# Recognizing a mixed surface on a GCN5-related N-acetyltransferase

An exposed phenylalanine, small alanines, acidic side chains and open loop backbone lie close together on this GCN5-related N-acetyltransferase from Caballeronia arvi. A partner must cover the nonpolar parts while replacing the hydrogen bonds that the polar parts give up with water.

Target sequence, possibly one domain of the protein: MNLRPAEPGDLHAIRDLVAQRGLPTSDLQSNLMEGFLVAVNDAEEVVGCVGVQRFGKSALVRSLAVSPSNEKLGLGRLLLLTLEKSCFAQGVCELWLLTMNAAGFFTAAGYAPTDKDAAPAALQFTEQFASICPASARCLMKRLGPS

Starting binder, a 77-residue helical miniprotein: MSKKEMLQKIEEIHKIFRKELGDNEDALRFYLQGVKVISKLSGEEAQEMFPRYLELAKEVFERLKREQEEREGRHNN

The predicted pose of the binder on its target:
Amino acid sequence: MNLRPAEPGDLHAIRDLVAQRGLPTSDLQSNLMEGFLVAVNDAEEVVGCVGVQRFGKSALVRSLAVSPSNEKLGLGRLLLLTLEKSCFAQGVCELWLLTMNAAGFFTAAGYAPTDKDAAPAALQFTEQFASICPASARCLMKRLGPS
Amino acid sequence: MSKKEMLQKIEEIHKIFRKELGDNEDALRFYLQGVKVISKLSGEEAQEMFPRYLELAKEVFERLKREQEEREGRHNN
């Protein structure tokens, strides 16, 4: 199991995985791959992914998905932790996300419920905040620090 | 550009969305969110953020148009 930055050739595999987990794919285009991290198995198959969009000291986590066969292996947590460390190294102080069904997972990872309207305007001007996620989606935030 | 002018531009963009996409719920949500966010910002903050709104509108329009074409393709296939 190896984690690496996504490449343009990973787009189809990422879209398939995200759709398999019931997450939106309509805004997943090649230009977003720069912010994606993938987990690949020994056969070089993509079995997990997570994306991020940076806006200065804030960033939006999106599209965290793990194949069903890897759900019980802690891969989702590993992807998220790896992304957080990378974001912190790049100067990100806080991570935001919207979720319908995974608030428990993110809460266990240190994210806390937060009002969508408290998000920086730059995040509110993302496709996720503005249109793709239902109005009922839960908004969570985690402040990053050394640890 | 003043906040009043920005809000007028947001409305103009929404009229284009309606002309090209019809009554699209995601386009309406996008419009309402844009009005809400810009209205709450100071004039200086709004001026800093408005270029981001314009770029987002292009991205949202392109996505909604693609989704519309995909739905029409599925119905015709």

All structures and changes in binding described here were predicted, and none was measured. Each round made substitutions in the binder and compared the result with the parent sequence, the best design up to that point.

## The helices around target Phe125

Round 1 changed phenylalanine 30 to tyrosine and valine 37 to isoleucine, both in helix 2. Phe30 had rested on target Ala130, and Val37 on target Ala121, Gln124 and Phe125. The predicted call on the pair was worse. The variant could not be placed reliably, so crowding by the larger side chains was only a possibility.

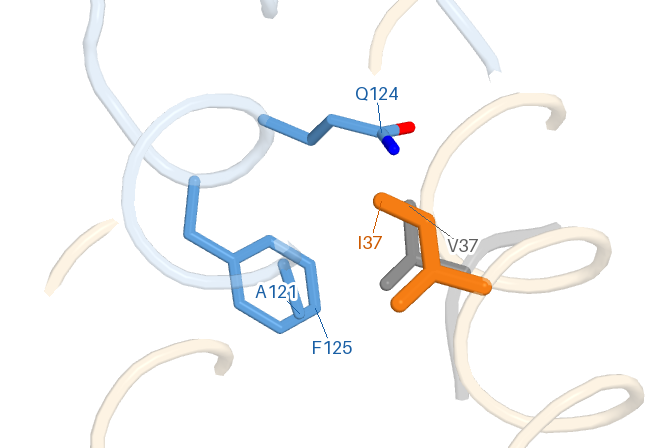
Valine 37 to isoleucine beside target Ala121, Gln124 and Phe125, with the old side chain gray, the new one orange and target residues blue. Throughout, dashed lines are the polar contacts of just the one model drawn; some don't hold up in repeat predictions, and the text doesn't count them.

Round 2 changed arginine 52 to alanine and arginine 66 to tyrosine, in helix 3. Arg52 had lain against target Phe125 and hydrogen-bonded to its backbone, while Arg66 only grazed target Ser26 and Gln29. Together they likely disfavored complex formation. No dependable pose emerged, though alanine could hardly have matched arginine's reach.

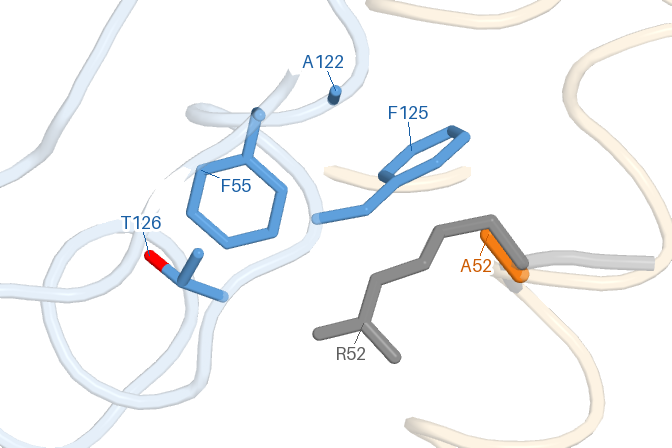
Arginine 52 to alanine, with target Phe55, Ala122, Phe125 and Thr126.

Round 3 changed methionine 49 to glutamine, where helix 3 met target Ala121, Ala122 and Phe125. Predicted binding went up, and this became the parent sequence. Gln49 kept Ala121 and Phe125, while binder Arg52 exchanged its backbone hydrogen bond for contact with target Phe55 and Ala122. That rearrangement may have supplied the gain.

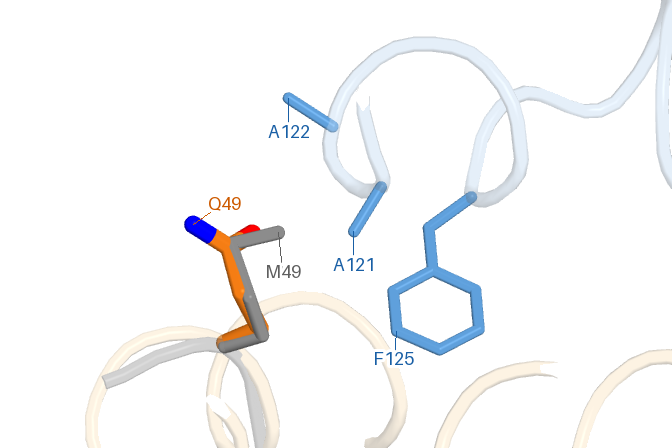
Methionine 49 to glutamine, with target Ala121, Ala122 and Phe125.

Round 4 changed glutamine 49 to phenylalanine and tyrosine 53 to phenylalanine. Both had touched target Phe125, and Gln49 also Ala121. The computed verdict was far worse, with no trustworthy pose. A rigid ring at 49 may have fitted poorly, but the loss of the hydroxyl at 53 could also have contributed.

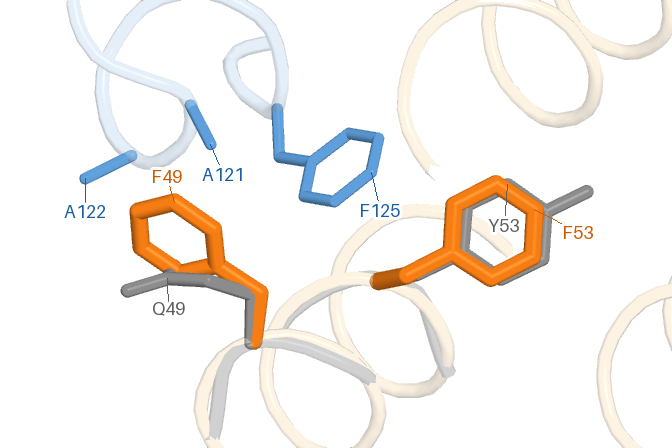
Glutamine 49 and tyrosine 53 to phenylalanine, laid onto the earlier pose, with target Ala121, Ala122 and Phe125.

Round 5 changed arginine 52 to tryptophan and tyrosine 53 to valine. Arg52 had spanned target Phe55, Ala122 and Phe125, with Tyr53 also against Phe125. The pair likely disfavored complex formation strongly. The binder's position was uncertain, but enlarging one side chain and shortening its neighbor plausibly distorted the seat for the target's ring.

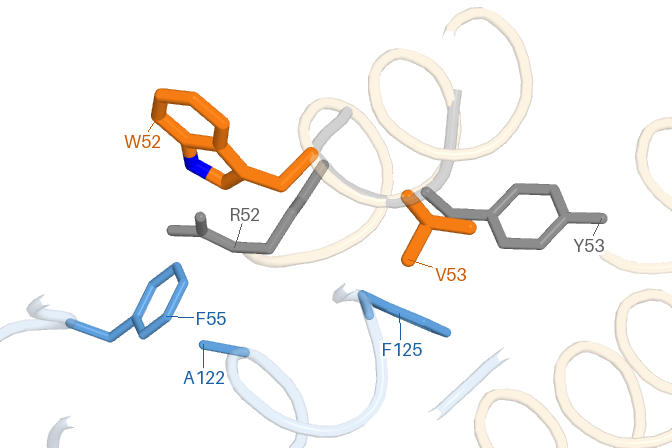
Arginine 52 to tryptophan and tyrosine 53 to valine, laid onto the earlier pose, with target Phe55, Ala122 and Phe125.

## The acidic side chains and neighboring alanines

Round 6 changed lysine 40 to isoleucine and arginine 63 to tyrosine. Lys40 had brushed target Asp117. Arg63 had formed a salt bridge with target Glu127, hydrogen-bonded to Ser131 and touched Ile132. Modelled binding went down sharply, and no reliable complex was found. Both substitutions removed positive charge near a target carboxylate, a plausible cause.

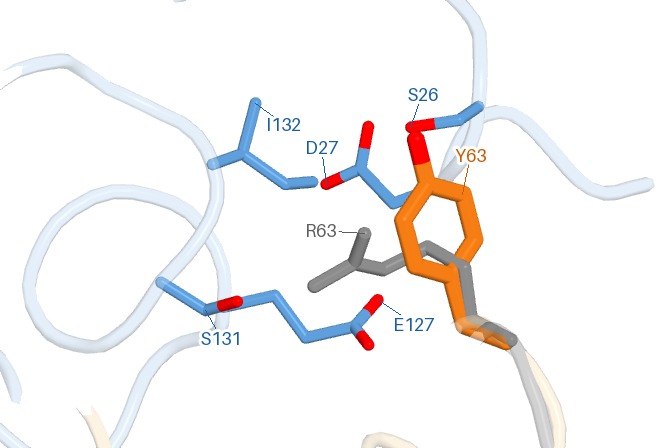
Arginine 63 to tyrosine, laid onto the earlier pose, with target Ser26, Asp27, Glu127, Ser131 and Ile132.

Round 7 changed leucine 41 to phenylalanine and arginine 63 to phenylalanine. Leu41, in a binder loop, had covered target Ala121, and Arg63 had held target Glu127, Ser131 and Ile132. The predicted call was far worse, without a credible pose. A phenyl ring could supply neither of arginine's polar bonds, although Phe41 may have shared the blame.

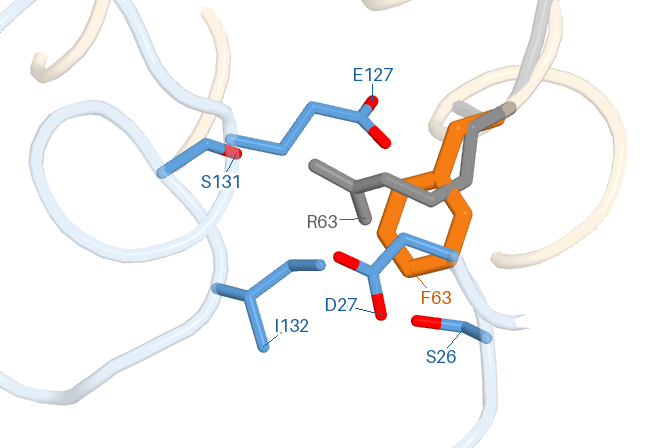
Arginine 63 to phenylalanine, laid onto the earlier pose, with target Ser26, Asp27, Glu127, Ser131 and Ile132.

Round 8 changed glutamine 49 to tyrosine and arginine 52 to leucine. Between them, the old residues had covered target Phe55, Ala121, Ala122 and Phe125. The combination likely disfavored complex formation by a wide margin. Its geometry was unresolved, but the result was consistent with a preference for long, flexible side chains here.

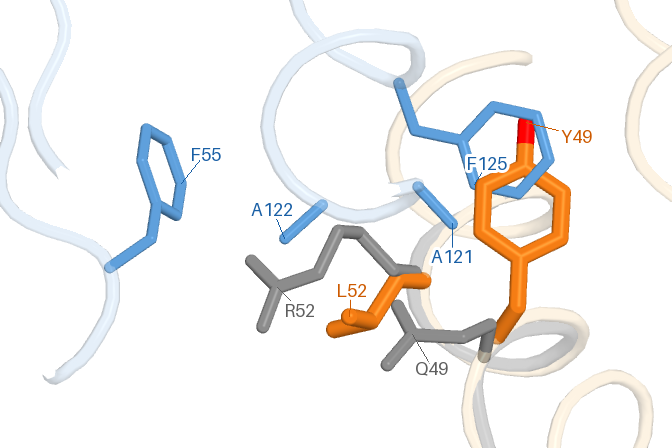
Glutamine 49 to tyrosine and arginine 52 to leucine, laid onto the earlier pose, with target Phe55, Ala121, Ala122 and Phe125.

Round 9 changed phenylalanine 30 to serine and leucine 41 to arginine, which had met target Ala130 and Ala121 respectively. Expected binding fell steeply, and the binder found no settled placement. Each target methyl group had lost a nonpolar partner, which may explain the fall.

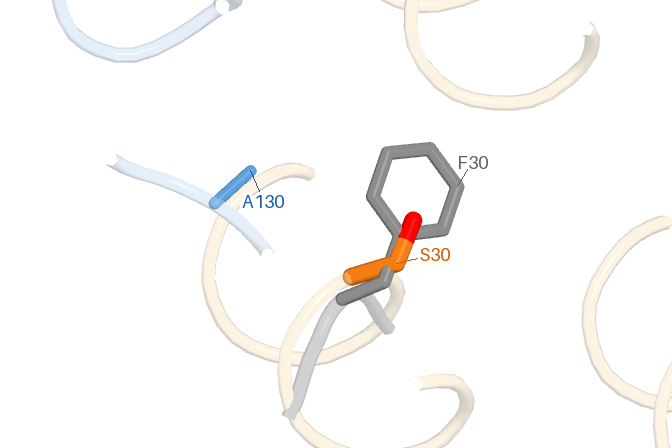
Phenylalanine 30 to serine, laid onto the earlier pose, with target Ala130.

## The target segment from Gln124 to Pro134

Round 10 changed arginine 29 to tyrosine and arginine 66 to tyrosine. Arg29, in helix 2, had hydrogen-bonded to the backbone of target Ser131, while Arg66 skimmed target Ser26. The computed verdict was worse. No pose was firm enough to interpret, though losing that backbone bond was a candidate explanation.

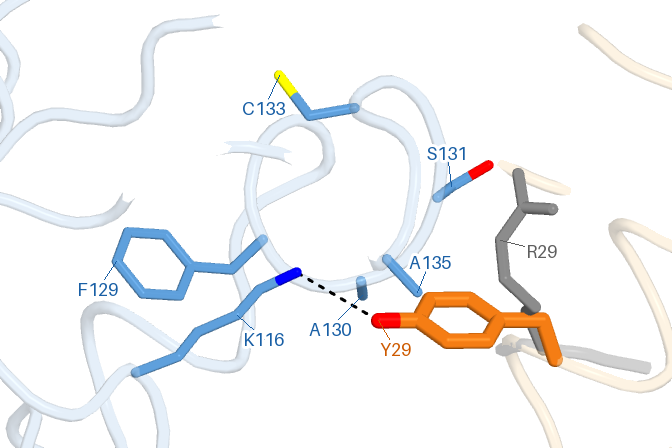
Arginine 29 to tyrosine, with target Lys116, Phe129, Ala130, Ser131, Cys133 and Ala135.

Round 11 changed phenylalanine 30 to leucine and glutamate 59 to arginine. Phe30 had leaned on target Ala130, and Glu59, in helix 3, had sat near the like-charged target Glu127. The pair likely favored complex formation strongly, and both were carried forward. Leu30 made a backbone-to-backbone hydrogen bond with Ala130, while Arg59 made only glancing contact with target Phe125 and Glu127. Binder Arg29 settled against target Ser131, although Gln49 lost target Phe125 and Arg52 lost target Phe55. Closer backbone approach and relief of charge repulsion were both plausible causes, and neither was tested alone.

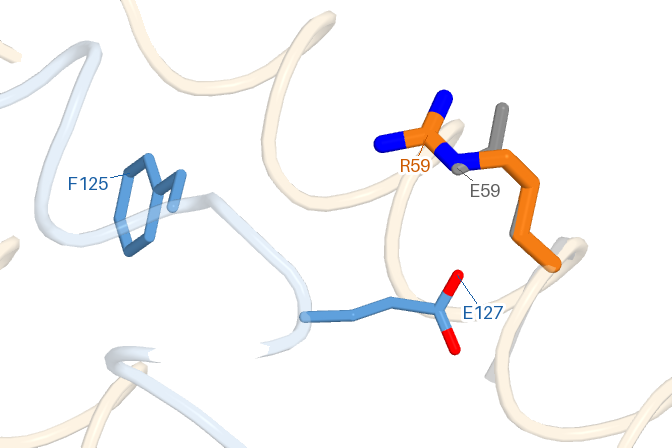
Glutamate 59 to arginine, with target Phe125 and Glu127.

Round 12 changed glutamine 33 to tyrosine and leucine 56 to tryptophan. Gln33 had hydrogen-bonded to the backbone of target Gln124 and touched Ala130, while Leu56 lay along target Phe125, Thr126 and Glu127. Predicted binding went down greatly, leaving no convincing pose. The middle of the interface probably lacked room for so much aromatic bulk.

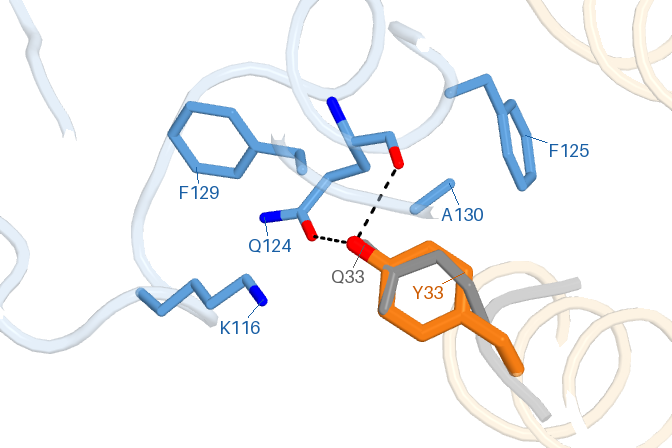
Glutamine 33 to tyrosine, with target Lys116, Gln124, Phe125, Phe129 and Ala130.

Round 13 changed arginine 29 to tyrosine by itself. Arg29 had bonded to the backbone of target Ser131 and lain against Ser131 and Pro134. The modelled call was worse. Tyr29 touched target Ala130 instead, and binder Val37 gained contact with target Ala121. These nonpolar contacts apparently did not repay the loss of arginine's hold on the loop.

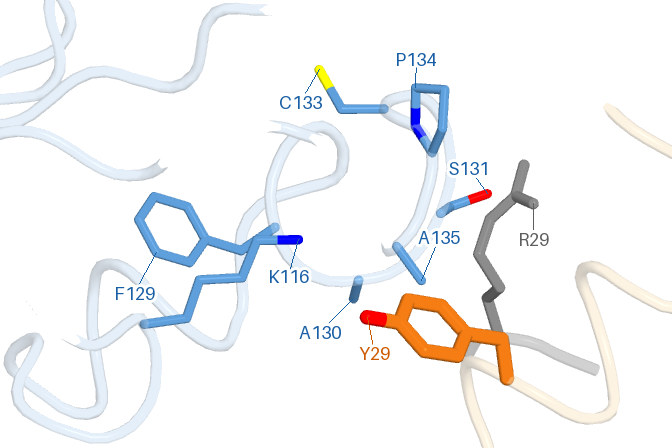
Arginine 29 to tyrosine, with target Lys116, Phe129, Ala130, Ser131, Cys133, Pro134 and Ala135.

## The interface from end to end

Round 14 changed aspartate 26 to glycine and glutamine 49 to methionine. Asp26, in helix 2, had only skirted target Ala130, Ser131 and Ile132, and Gln49 had rested on target Ala121. The pair likely favored complex formation and entered the parent sequence. The Gly26 backbone hydrogen-bonded to target Ser131, and Met49 covered target Ala121, Ala122 and Phe125. Binder Arg29, Gln33 and Arg52 gained target Cys133, Phe125 and Phe55 respectively. Glycine may have let the helix approach the loop more closely. Methionine's share was unclear, since glutamine had outperformed it in round 3.

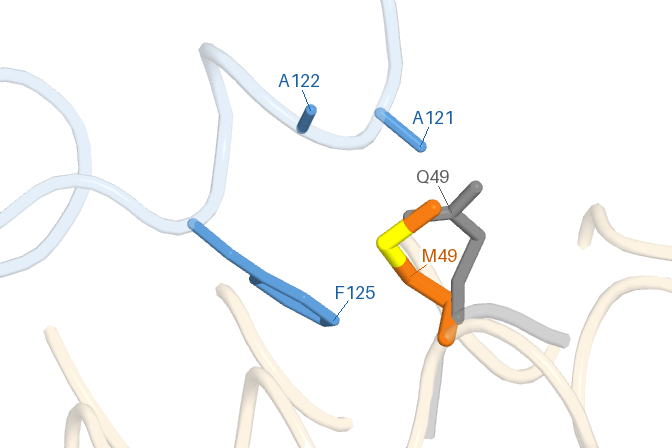
Glutamine 49 to methionine, with target Ala121, Ala122 and Phe125.

Round 15 changed lysine 40 to arginine and glutamine 68 to arginine. Lys40 had by then formed a salt bridge with target Asp117, while Gln68 had no lasting target contact. Expected binding stayed about level, and the parent sequence was kept. Arg40 preserved the bridge and lay against Asp117, Arg68 stayed clear, and binder Arg29 lost target Cys133. Either cation seemed adequate at 40.

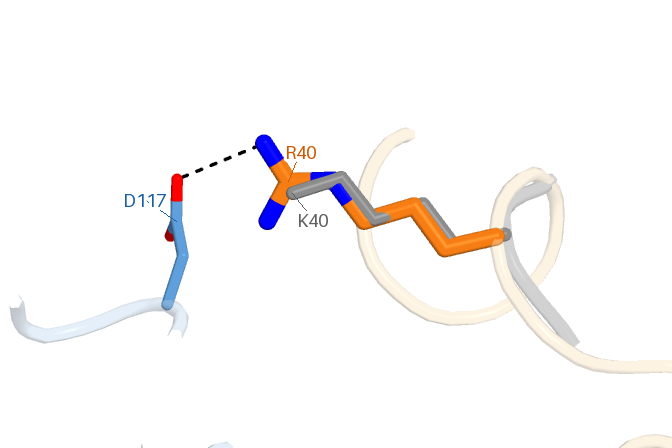
Lysine 40 to arginine, with target Asp117.

Round 16 changed methionine 49 to glutamine and arginine 52 to tyrosine. Both had touched target Ala122 and Phe125, with Met49 also on Ala121 and Arg52 on Phe55. The predicted call was worse. Gln49 kept only Ala121, and Tyr52 made no persistent contact. Binder Gln33 also lost Phe125, and Lys40 its salt bridge. Because glutamine had once helped at 49, losing Arg52 was the likelier cause, though it was not isolated.

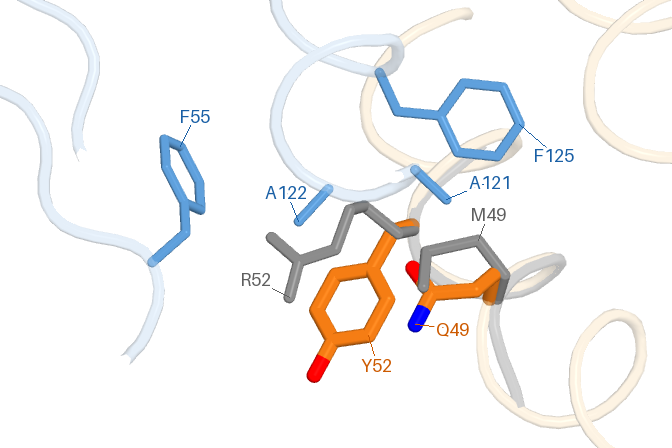
Methionine 49 to glutamine and arginine 52 to tyrosine, with target Phe55, Ala121, Ala122 and Phe125.

Round 17 changed methionine 49 to leucine and tyrosine 53 to phenylalanine. Both had flanked target Phe125, with Met49 extending to Ala121 and Ala122. The pair likely disfavored complex formation. Phe53 still met Phe125, but Leu49 scarcely reached its partners, and binder Gly26, Arg29 and Gln33 lost their links to target Ser131, Cys133 and Phe125 respectively. Branched leucine may have lacked the necessary reach, though the missing hydroxyl could also have mattered.

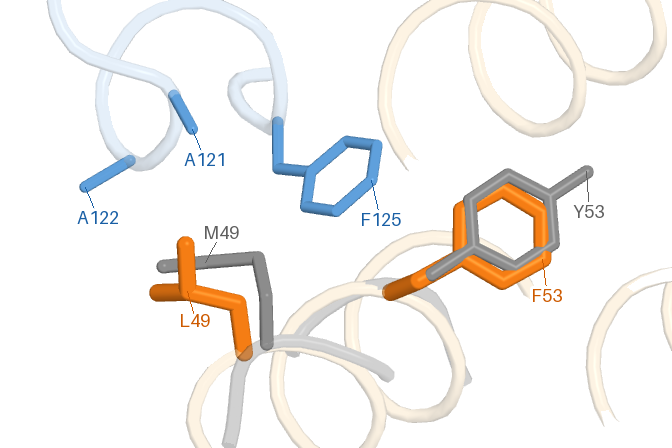
Methionine 49 to leucine and tyrosine 53 to phenylalanine, with target Ala121, Ala122 and Phe125.

Round 18 changed tyrosine 53 to leucine and arginine 63 to serine. Tyr53 had abutted target Phe125. Arg63 had bonded to target Glu127 and Ser131 while touching Ser26, Asp27 and Ile132. Computed binding went down heavily. Leu53 retained Phe125, but Ser63 was out of steady contact. Binder Gly26 lost its hydrogen bond, Arg29 slid from target Cys133 and Pro134 to Ala135, and Leu56 and Arg59 gained target Ala130 and Glu127 respectively. Losing arginine's polar network probably let the binder shift.

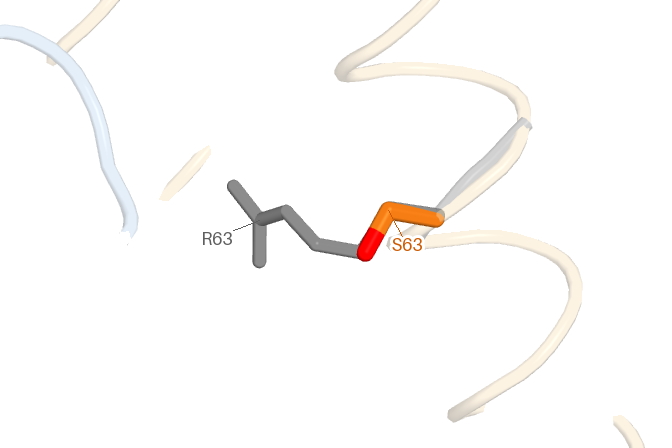
Arginine 63 to serine, with the old binder laid onto the new pose and no target residue near enough to draw.

## What the site asked of a binder

The best design came from round 14, with a confidently modelled interface and far better predicted binding than the start. It carried aspartate 26 to glycine, phenylalanine 30 to leucine and glutamate 59 to arginine, with position 49 back at methionine.

Final binder: MSKKEMLQKIEEIHKIFRKELGDNEGALRLYLQGVKVISKLSGEEAQEMFPRYLELAKRVFERLKREQEEREGRHNN

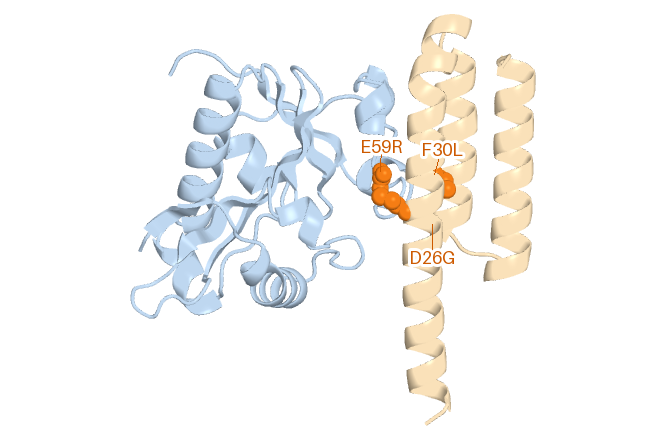
The whole final complex, with the target pale blue, the binder pale orange and side chains differing from the start as orange spheres.

The predictions favored surrounding target Phe125 with binder Gln33, Val37, Ile38, Met49, Arg52, Tyr53 and Leu56, and covering target Ala121 with Leu41. Position 49 suited an unbranched, flexible side chain, either methionine or glutamine. Along the target backbone, they favored Gly26 and Arg29 at Ser131 and Leu30 at Ala130.

They also favored positive charge facing the target's acids: binder Arg63 at Glu127, and Lys36 with lysine or arginine at 40 near Asp117. Position 59, beside Glu127, appeared better without a negative charge.

The changes to avoid were replacing binder Arg29, Arg52 or Arg63, and adding aromatic bulk at 33, 41, 49 or 56. Apart from Arg29, these warnings rested on paired substitutions, so they marked likely sensitive positions without establishing the cost of each.